The target is a DUF4411 family protein from Archaeoglobaceae, possibly a single domain of it. The binder is a nanobody, and its site on the target spans the end of a helix and several nearby loops.

Target sequence: MAVVYIIDSSSLIDLMDCNPIDIYPSVWKRLIDLHLEDRLYSHIEVYLEIESQDDELKKWAKEQKNKYPNLFRSYSTAQQKYLADILKNFEAFVKINGNTYKDADPWLVALALEIRKTPTIFGPNEPIIVTEEILKGNKVKIPYVSNHYGIKCLKIFDVFRHEGWRF

Starting nanobody: EVQLVESGGGLVQPGGSLRLSCAASDYTVSRGNMGWYRQAPGKGREFVAAIGYFGTINYADSVKGRFTISRDNSKNTVYLQMNSLRAEDTAVYYCAAKNYELGPEDYWGQGTQVTVSS

In silico complex, binder last:
């Protein structure tokens, strides 16, 4: 199985705070190296969250989205079907106050399910969601929902350990 | 037009070795992701090995320790060294390539037959 990382805004924000790109450009290049090898993606909803906030992270994300159009995956019919299943099982994770809440979290789980079904050139995929959220009892957040679908979560620096990166 | 041409297949006894080659044209091996797949009769294509744009190598569990993927940039060729061959390794072996700079499409060769039998 080839690992494919799906990175959340929380991990990108934490990485920019701890490893600003002007000081640690090689760290950010390694993320792009993973993408060029079909091993890292994010979602358009994560891009939209970033675009509304930080200047340096927004600048980086905009440059990468323009250069690599598939880095921030767009919506798909498969993702919409998975989202319907997620809504059925975890309504509060998808909706707030009875309406669909615009939030990247359900889309990241849906994207992971889509990627698990879509082999890359490196063979069958094991998607891993990269997020700074942690599993806390039965609180319905990314790690809890991901566990239901058999999808692992890692924090950004655990990805570094998993890949054996040293800077 | 990208073309991938596999060679080096054949008949070999169990425990034997073969080296497959994938020569590429209109595709720069050092600037792309390259892989080997195989398909036994009546089965779907199965991942074997891949070498990535920046040198990442991955193997299927069934071939780890027996098969080695490599590339020779001067010959624009990817190799699969297959040692300790087993009857289960009998298949048509396909070379595959993907380069995001050329487009989203995967490129496939026509395949080369490997037969492992007594």
């Amino acid at each position: 199985m080839a690992v494919v990382y799906i990175i959340d805004s929380s991990s990108l924000i934490d990485l920019m705070d701890c490893n600003p790109i002007d000081i640690y450009p090689s760290v950010w290049k390694r993320l792009i190296d993973l993408h060029l090898e079909d091993r890292l993606y994010s979602h358009i909803e994560v891009y939209l969250e970033i675009e509304s906030q930080d200047d340096e992270l927004k600048k980086w994300a905009k440059e990468q989205k323009n250069k690599y159009p598939n880095l921030f995956r767009s919506y798909s019919t498969a993702q919409q079907k998975y989202l319907a299943d997620i809504l059925k099982n975890f309504e509060a994770f998808v909706k707030i106050n009875g309406n669909t809440y615009k939030d990247a979290d359900p889309w990241l789980v849906a994207l992971a399910l889509e990627i698990r079904k879509t082999p890359t050139i490196f063979g069958p995929n094991e998607p891993i969601i990269v997020t700074e959220e942690i599993l806390k009892g039965n609180k319905v957040k990314i790690p809890y929902v991901s566990n239901h679908y058999g999808i692992k979560c890692l924090k950004i620096f655990d990805v570094f350990r998993h890949e054996g990166w040293r800077f | 037009e990208v073309q991938l041409v596999e060679s080096g297949g054949g008949l070999v006894q169990p425990g034997g070795s073969l080296r497959l080659s994938c020569a590429a044209s209109d595709y720069t091996v050092s600037r792309g992701n390259m892989g080997w797949y195989r398909q036994a009769p009546g089965k779907g294509r199965e991942f074997v090995a891949a070498i990535g744009y920046f040198g990442t190598i991955n193997y299927a569990d069934s071939v780890k320790g027996r098969f080695t993927i490599s590339r020779d940039n001067s010959k624009n060729t990817v190799y699969l060294q297959m040692n300790s061959l087993r009857a289960e390794d009998t298949a048509v072996y396909y070379c595959a390539a993907k380069n995001y700079e050329l487009g989203p499409e995967d490129y496939w060769g026509q395949g080369t037959q490997v037969t492992v039998s007594s």

On the target, the helix supplies D33, L36 and E37, the following loop supplies D38, R39 and Y41, and another loop presents the hydrophobic pair I121 and F122. Numbering runs sequentially along each chain, without an antibody scheme. Every structure and binding outcome described here is computed, not measured. Each design makes one or two swaps in the parent sequence, meaning the best one so far.

## N33F and A97V

The binder's N33, in CDR1, hydrogen-bonds to the backbone of target L36 and rests against F122, while A97 in CDR3 grazes target I121. What happens to binding when the binder carries N33F and A97V?

Binding probably deteriorates sharply, and the parent sequence stays. The variant has no reliable predicted pose. Phenylalanine cannot make asparagine's side-chain hydrogen bond and may crowd the site, though either swap could be responsible.

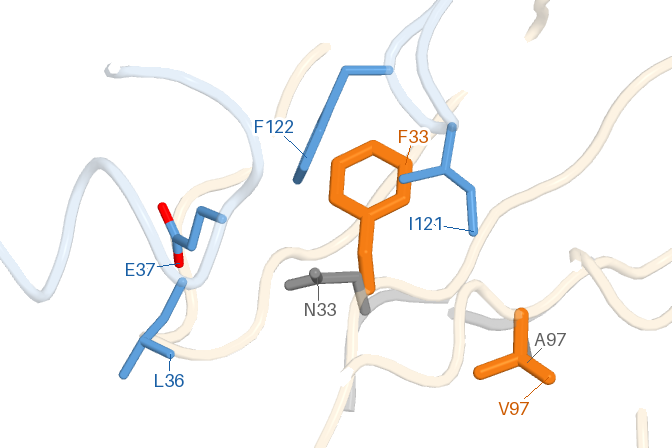
N33F and A97V are overlaid on the parent's pose near target L36, E37, I121 and F122, with old side chains gray, new ones orange and target residues blue. In every panel, a dashed line is a polar contact in that particular model; the text follows the consensus of the predictions, so the two can differ.

## Y100P

In the binder's CDR3, Y100 lies against target L36 and D38 and hydrogen-bonds to D38 and Y41. So if we introduce Y100P, does binding go down?

No, it is predicted to go up, and this design becomes the parent sequence. P100 sits against target H35 and L36. The binder's E101 gains contact with target Y68, while its N58 loses a hydrogen bond to the target's F122 backbone. A compact, rigid proline may shape CDR3 to fit the helix end.

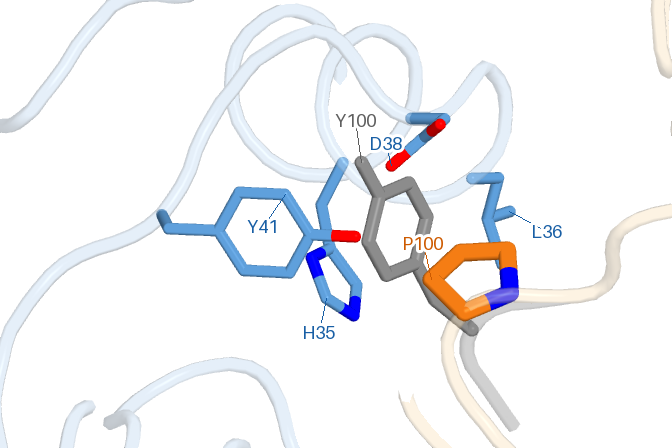
Y100P is shown with target H35, L36, D38 and Y41, the old binder overlaid on the new pose.

## G52H and K98S

The binder's G52, in CDR2, only brushes target E37 and F122, while K98 in CDR3 forms a salt bridge with target D38. Could G52H and K98S cost the binder some of its grip?

Yes, the predicted grip loosens greatly, and neither swap is kept. No dependable pose emerges. Histidine may not fit where glycine sits, and serine lacks the charge for a salt bridge, but these effects cannot be separated.

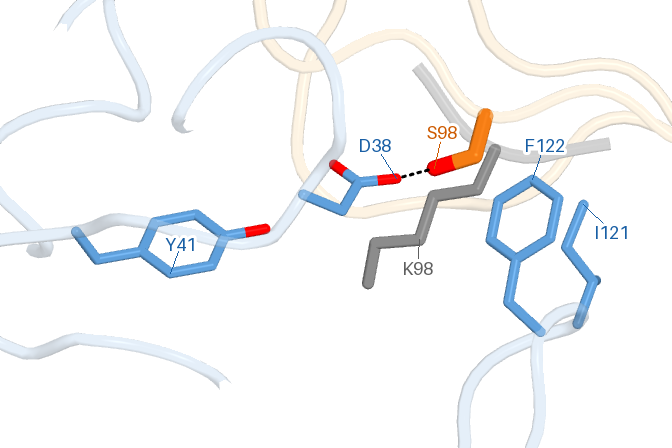
K98S is shown with target D38, Y41, I121 and F122.

## T56E and A96E

In the binder, T56 of CDR2 hydrogen-bonds to target E37, and A96 of CDR3 contacts target I121. Is the variant with T56E and A96E going to bind worse?

Yes, worse in the prediction, so the parent sequence stands. The binder adopts a different pose, with E56 against target D38, T120, I121 and F122 and hydrogen-bonded to the I121 backbone. E96 has no consistent partner. Placing one negative charge beside acidic E37 and another beside hydrophobic I121 may disfavor the original arrangement.

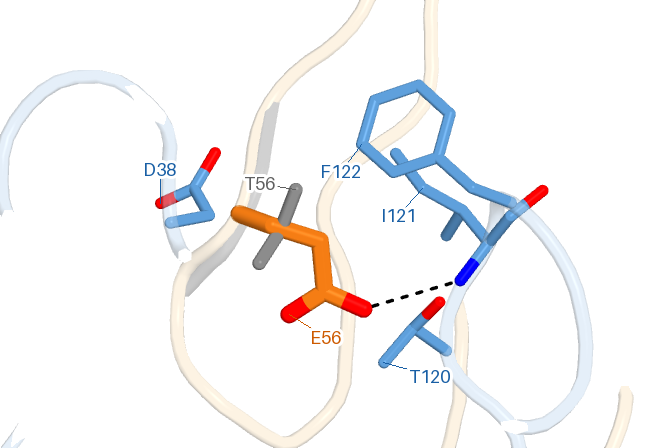
T56E is shown with target D38, T120, I121 and F122, the old binder overlaid on the new pose.

## L102H

The binder's L102, in CDR3, makes no lasting contact with the target. Could L102H weaken the interaction?

That is unlikely, as predicted binding stays similar. The parent sequence keeps leucine. H102 just grazes target P69, which suggests that this position is too peripheral for the swap to matter much.

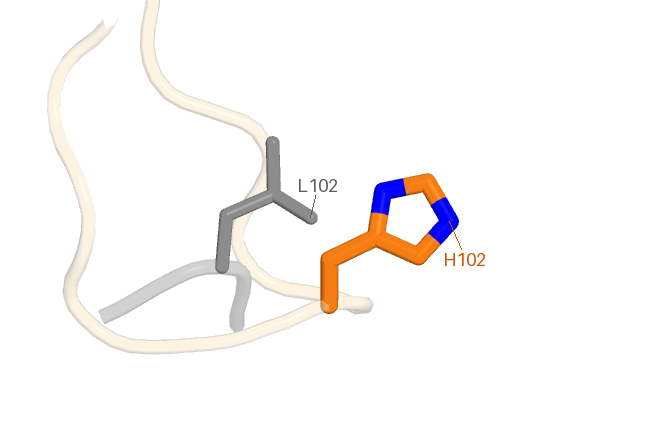
L102H is shown with no target residue close enough to draw.

## F54Y and N58F

In the binder's CDR2, F54 lies across target D33, L36 and E37, with a backbone hydrogen bond to E37. Binder N58 now only skims target F122. What happens to binding with F54Y and N58F?

It probably improves, and both swaps enter the parent sequence. Y54 keeps the old contacts and adds a hydrogen bond to target D33, while F58 settles against target A2 and F122. The backbones of binder G55 and T56 also bond to E37, although binder N33 loses its contact with F122. The added hydroxyl, the new aromatic ring or both may seat CDR2 more snugly.

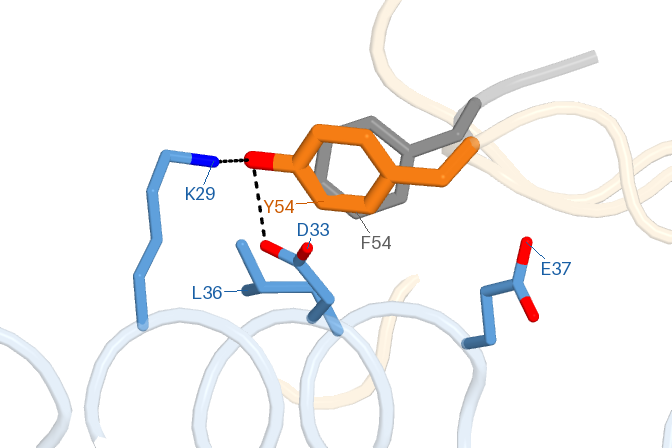
F54Y is shown with target K29, D33, L36 and E37.

## G35R and Y54P

The binder's G35, in CDR1, lightly touches target I121, while its Y54 covers the target helix and hydrogen-bonds to D33 and E37. Could G35R and Y54P loosen the binder's grip?

Yes, the modelled grip is far weaker, with no trustworthy pose, and both swaps are dropped. Arginine may be too large for the space beside I121. Proline removes both the aromatic ring and the backbone NH, so either swap could plausibly disrupt the interface.

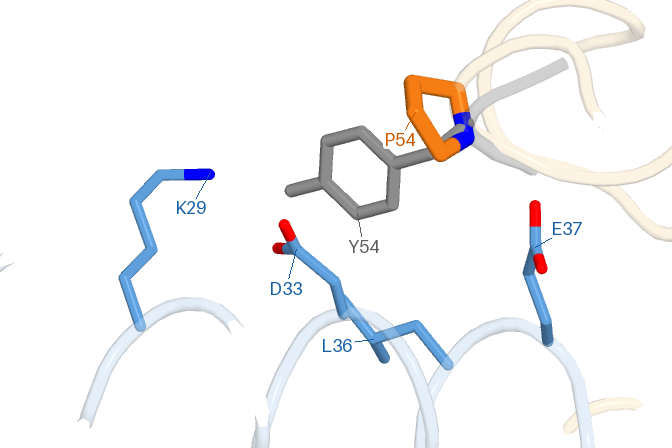
Y54P is overlaid on the parent's pose near target K29, D33, L36 and E37.

## A50V and Y53H

In the binder's CDR2, A50 contacts target F122, and Y53 leans on target L36 while its backbone bonds to E37. Is the variant with A50V and Y53H going to bind worse?

Yes, it is predicted to bind far worse and is set aside. Both new residues keep the old contacts. Elsewhere, binder F58 loses its packing with target F122, and target I121 gains contact with binder Y37 but loses it with N33. Branched valine might nudge the target's hydrophobic loop, though the contacts do not clearly explain so large a loss.

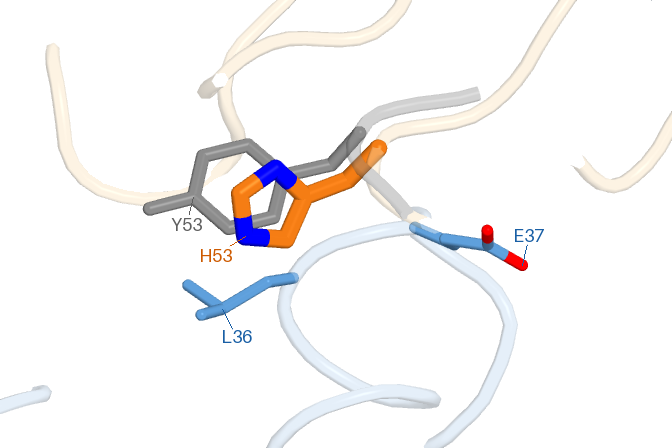
Y53H is shown with target L36 and E37.

## G52A and Y54T

Binder G52 sits just within reach of target E37 and F122, and binder Y54 spans target D33, L36 and E37. Could G52A and Y54T weaken the interaction?

Yes, they likely weaken it, and the parent sequence is unchanged. A52 presses against E37 and F122. T54 touches D33 and E37 and hydrogen-bonds to E37, but no longer reaches L36. Backbone bonds from binder positions 53 to 56 to E37 disappear, suggesting that the added methyl group, the missing ring or both unsettle CDR2.

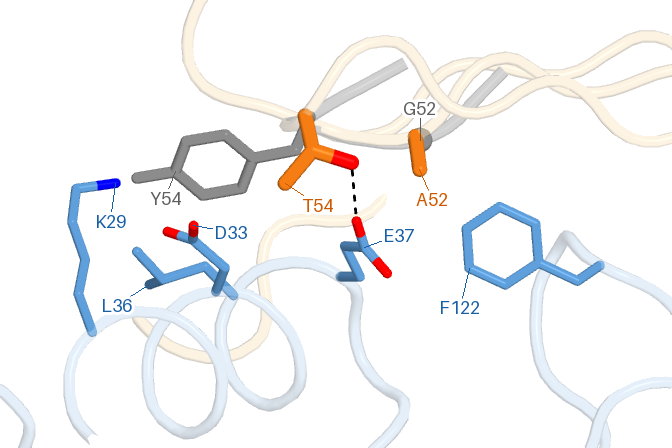
Y54T and G52A are shown with target K29, D33, L36, E37 and F122.

## G55A and P100R

The backbone of binder G55, in CDR2, bonds to target E37. Binder P100 nestles against target H35, L36 and Y41, with a backbone bond to N70. What happens to binding with G55A and P100R?

It probably deteriorates greatly, so neither swap carries forward. A55 keeps its backbone bond, but R100 only brushes L36 and D38. Binder N33 trades contact with target I121 for a hydrogen bond to D38. Binder E101 leaves target Y68, and binder Y37 loses its bond to target G123. Losing proline's shape is a plausible cause, though it is not isolated here.

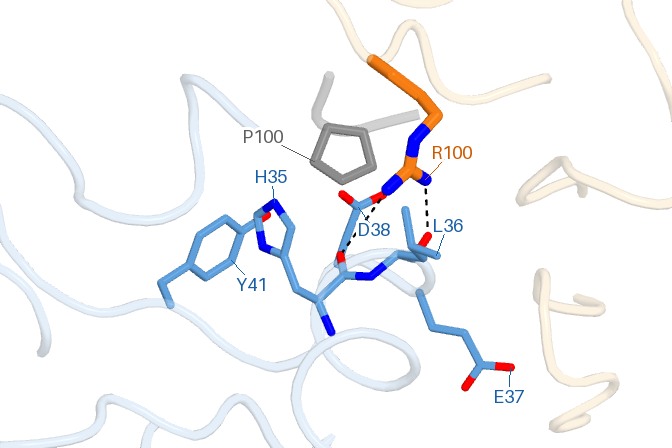
P100R is shown with target H35, L36, E37, D38 and Y41.

## N33R and Y53P

Binder N33 hydrogen-bonds to the target's L36 backbone and touches E37 and I121. Binder Y53 rests on L36 and bonds through its backbone to E37. So if we introduce N33R and Y53P, does binding go down?

Yes, predicted binding drops steeply, with no credible pose, and the parent sequence remains. Arginine may overfill the space between the target's helix and loop, while proline cannot donate a backbone hydrogen bond. Either might be enough.

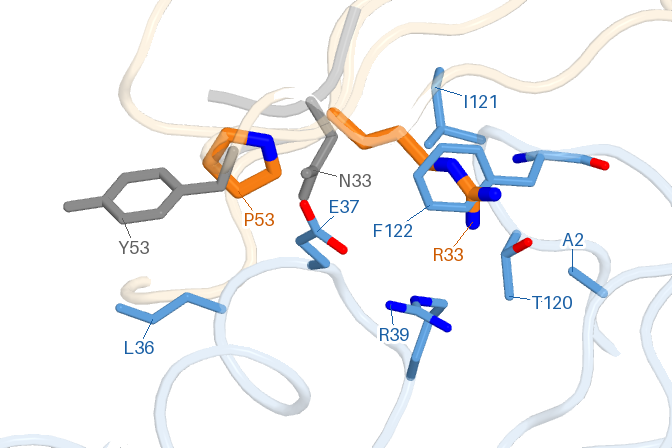
N33R and Y53P are overlaid on the parent's pose near target residues including L36, E37, I121 and F122.

## G55L and T56S

The binder's G55 and T56 both make backbone bonds to target E37, and the T56 side chain bonds to target E37 and R39. Could G55L and T56S cost the binder some grip?

No, the computed grip stays about as before, and the parent sequence is retained. All those bonds persist, presumably because serine keeps the hydroxyl and leucine leaves the backbone in place. Binder Y53 gains contact with target D33, while binder Y54 meets target R30 but loses its D33 hydrogen bond and L36 contact. Tolerance of leucine here also points to P100R, more than G55A, as the earlier problem.

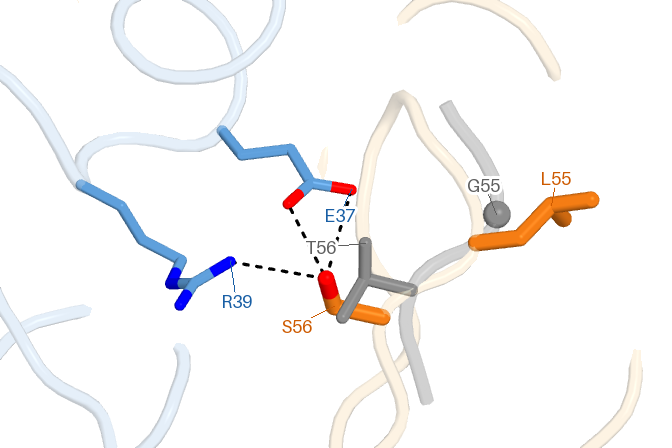
T56S and G55L are shown with target E37 and R39.

## M34L

The binder's M34, in CDR1, has only marginal contact with target I121. Is the M34L variant going to bind worse?

No, it is expected to bind about equally, and methionine stays. L34 is just as marginal, probably because this side chain faces the nanobody's core. Binder Y54 exchanges its D33 hydrogen bond and L36 contact for interactions with target R30, and binder N33 loses contact with I121, with little apparent net effect.

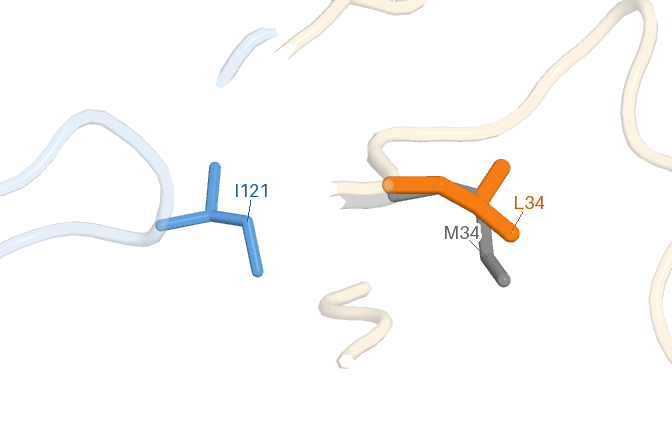
M34L is shown with target I121.

## F58T

The ring of binder F58 lies against target A2 and F122. Could F58T weaken the interaction?

Yes, it likely does, so phenylalanine stays. T58 scarcely reaches F122, and binder G55 and T56 lose their backbone bonds to target E37. This single swap suggests that the ring both covers a hydrophobic patch and steadies the neighboring part of CDR2.

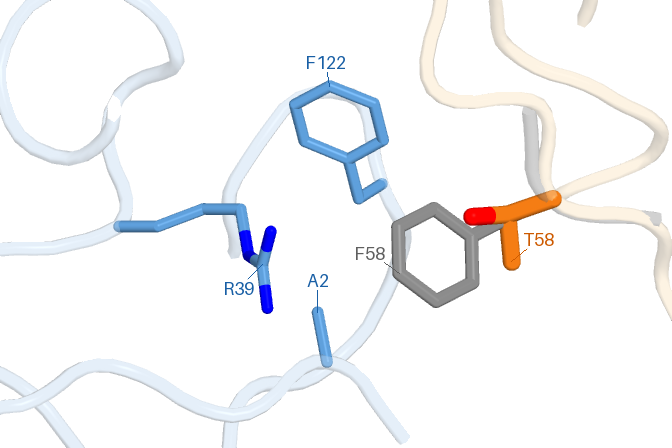
F58T is shown with target A2, R39 and F122.

## P100E

Binder P100 contacts target H35, L36 and Y41, and its backbone bonds to N70. What happens to binding when the binder carries P100E?

It probably deteriorates, and proline is kept. E100 touches H35 and N70 and bonds to the N70 backbone, but gives up L36 and Y41. Binder F58 gains target R39, while binder Y53, Y54 and K98 lose interactions with target E37, L36 and I121, respectively. Tyrosine, arginine and glutamate all appear in designs that trail their proline counterparts, so compact shape probably matters more here than charge.

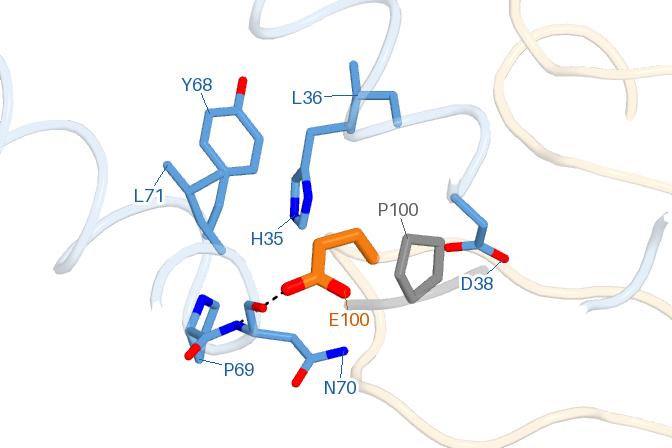
P100E is shown with target H35, L36, D38, Y68, P69, N70 and L71.

## M34F and Y53L

Binder M34 grazes target I121, while binder Y53 rests on target L36 and makes a backbone bond to E37. So if we introduce M34F and Y53L, does binding go down?

No, it holds roughly steady in the prediction, and the parent sequence stays. Both new residues reproduce the old contacts, although binder G55 and T56 lose their backbone bonds to E37. Position 53 apparently needs no aromatic ring, which casts suspicion on A50V in the earlier pairing with Y53H.

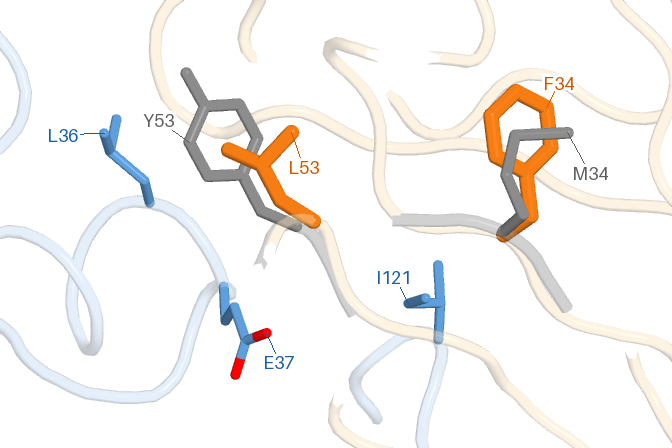
Y53L and M34F are shown with target L36, E37 and I121.

## Y53R and T56F

Binder Y53 contacts target L36, and the hydroxyl of binder T56 bonds to target E37 and R39. Both backbones also bond to E37. Could Y53R and T56F cost the binder some of its grip?

No, the predicted grip tightens greatly, and this design becomes the parent sequence. Both backbone bonds survive. R53 gives up L36, while F56 lies against target R39 and F122. The binder's framework residue F47 gains target I121 and its F58 gains target M1, though its Y54 loses the hydrogen bond to target D33. An aromatic ring suits both arginine's flat charged group and another ring, and R53 may complement the acidic helix. Neither swap is tested alone, so the credit cannot be assigned.

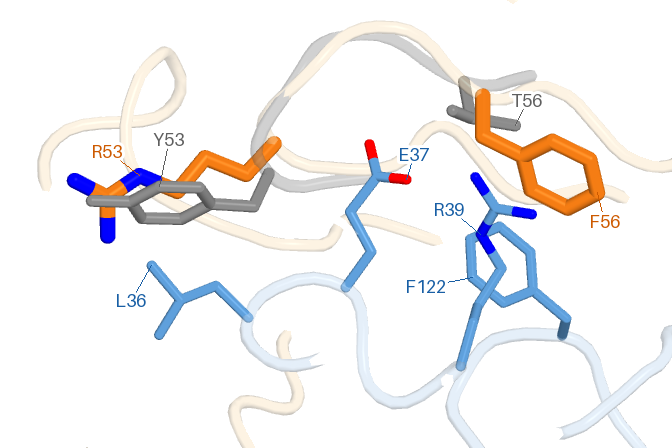
T56F and Y53R are shown with target L36, E37, R39 and F122.

## Y54W and F58R

Binder Y54 covers target D33, L36 and E37, and binder F58 contacts target M1, A2 and F122. Is the variant with Y54W and F58R going to bind worse?

Yes, far worse by prediction, and neither swap is kept. W54 retains D33 and E37 but loses L36. R58 keeps the old partners and adds a hydrogen bond to the F122 backbone, yet binder F47 and A50 both lose target I121. A bulkier ring on the helix or a charge in the hydrophobic patch may spoil the wider fit.

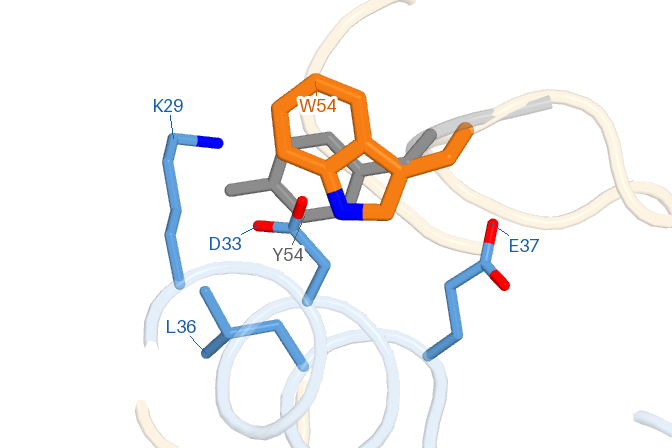
Y54W is shown with target K29, D33, L36 and E37.

## What does this target want from a binder?

The best design carries Y53R, F54Y, T56F, N58F and Y100P. It has a confidently modelled interface and is predicted to bind far better than the starting nanobody.

Its sequence: EVQLVESGGGLVQPGGSLRLSCAASDYTVSRGNMGWYRQAPGKGREFVAAIGRYGFIFYADSVKGRFTISRDNSKNTVYLQMNSLRAEDTAVYYCAAKNPELGPEDYWGQGTQVTVSS

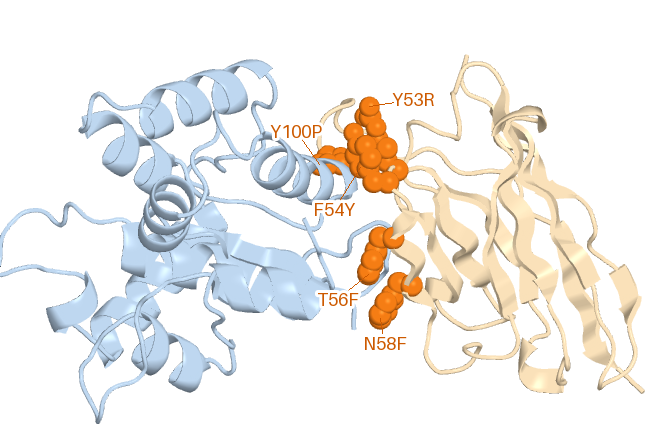
The whole final complex shows the target in pale blue and the binder in pale orange, with side chains that differ from the start as orange spheres.

The predictions favor a hydrophobic surface around target I121 and F122, built from binder Y37, F47, A50, F56 and F58, with Y37 also hydrogen-bonding to that loop's backbone. They favor a CDR2 whose backbone at positions 53 to 56 bonds to target E37, with tyrosine at 54 lying on the helix. In CDR3, they favor proline at 100 against target H35 and L36, with neighboring E101 reaching target Y68 and N70. Single swaps directly support F58 and P100, whereas R53, Y54 and F56 are supported only by paired swaps.

Binder positions 34, 55 and 102 tolerate some variation without predicted gain, and 53 accepts leucine or arginine. The predictions argue against threonine at 58 and long charged residues at 100. Less certainly, because the swaps come in pairs, they favor keeping K98 and avoiding extra bulk at 33, 35, 50 and 52, proline at 53 or 54, threonine or tryptophan at 54, glutamate at 56 or 96, and arginine at 58.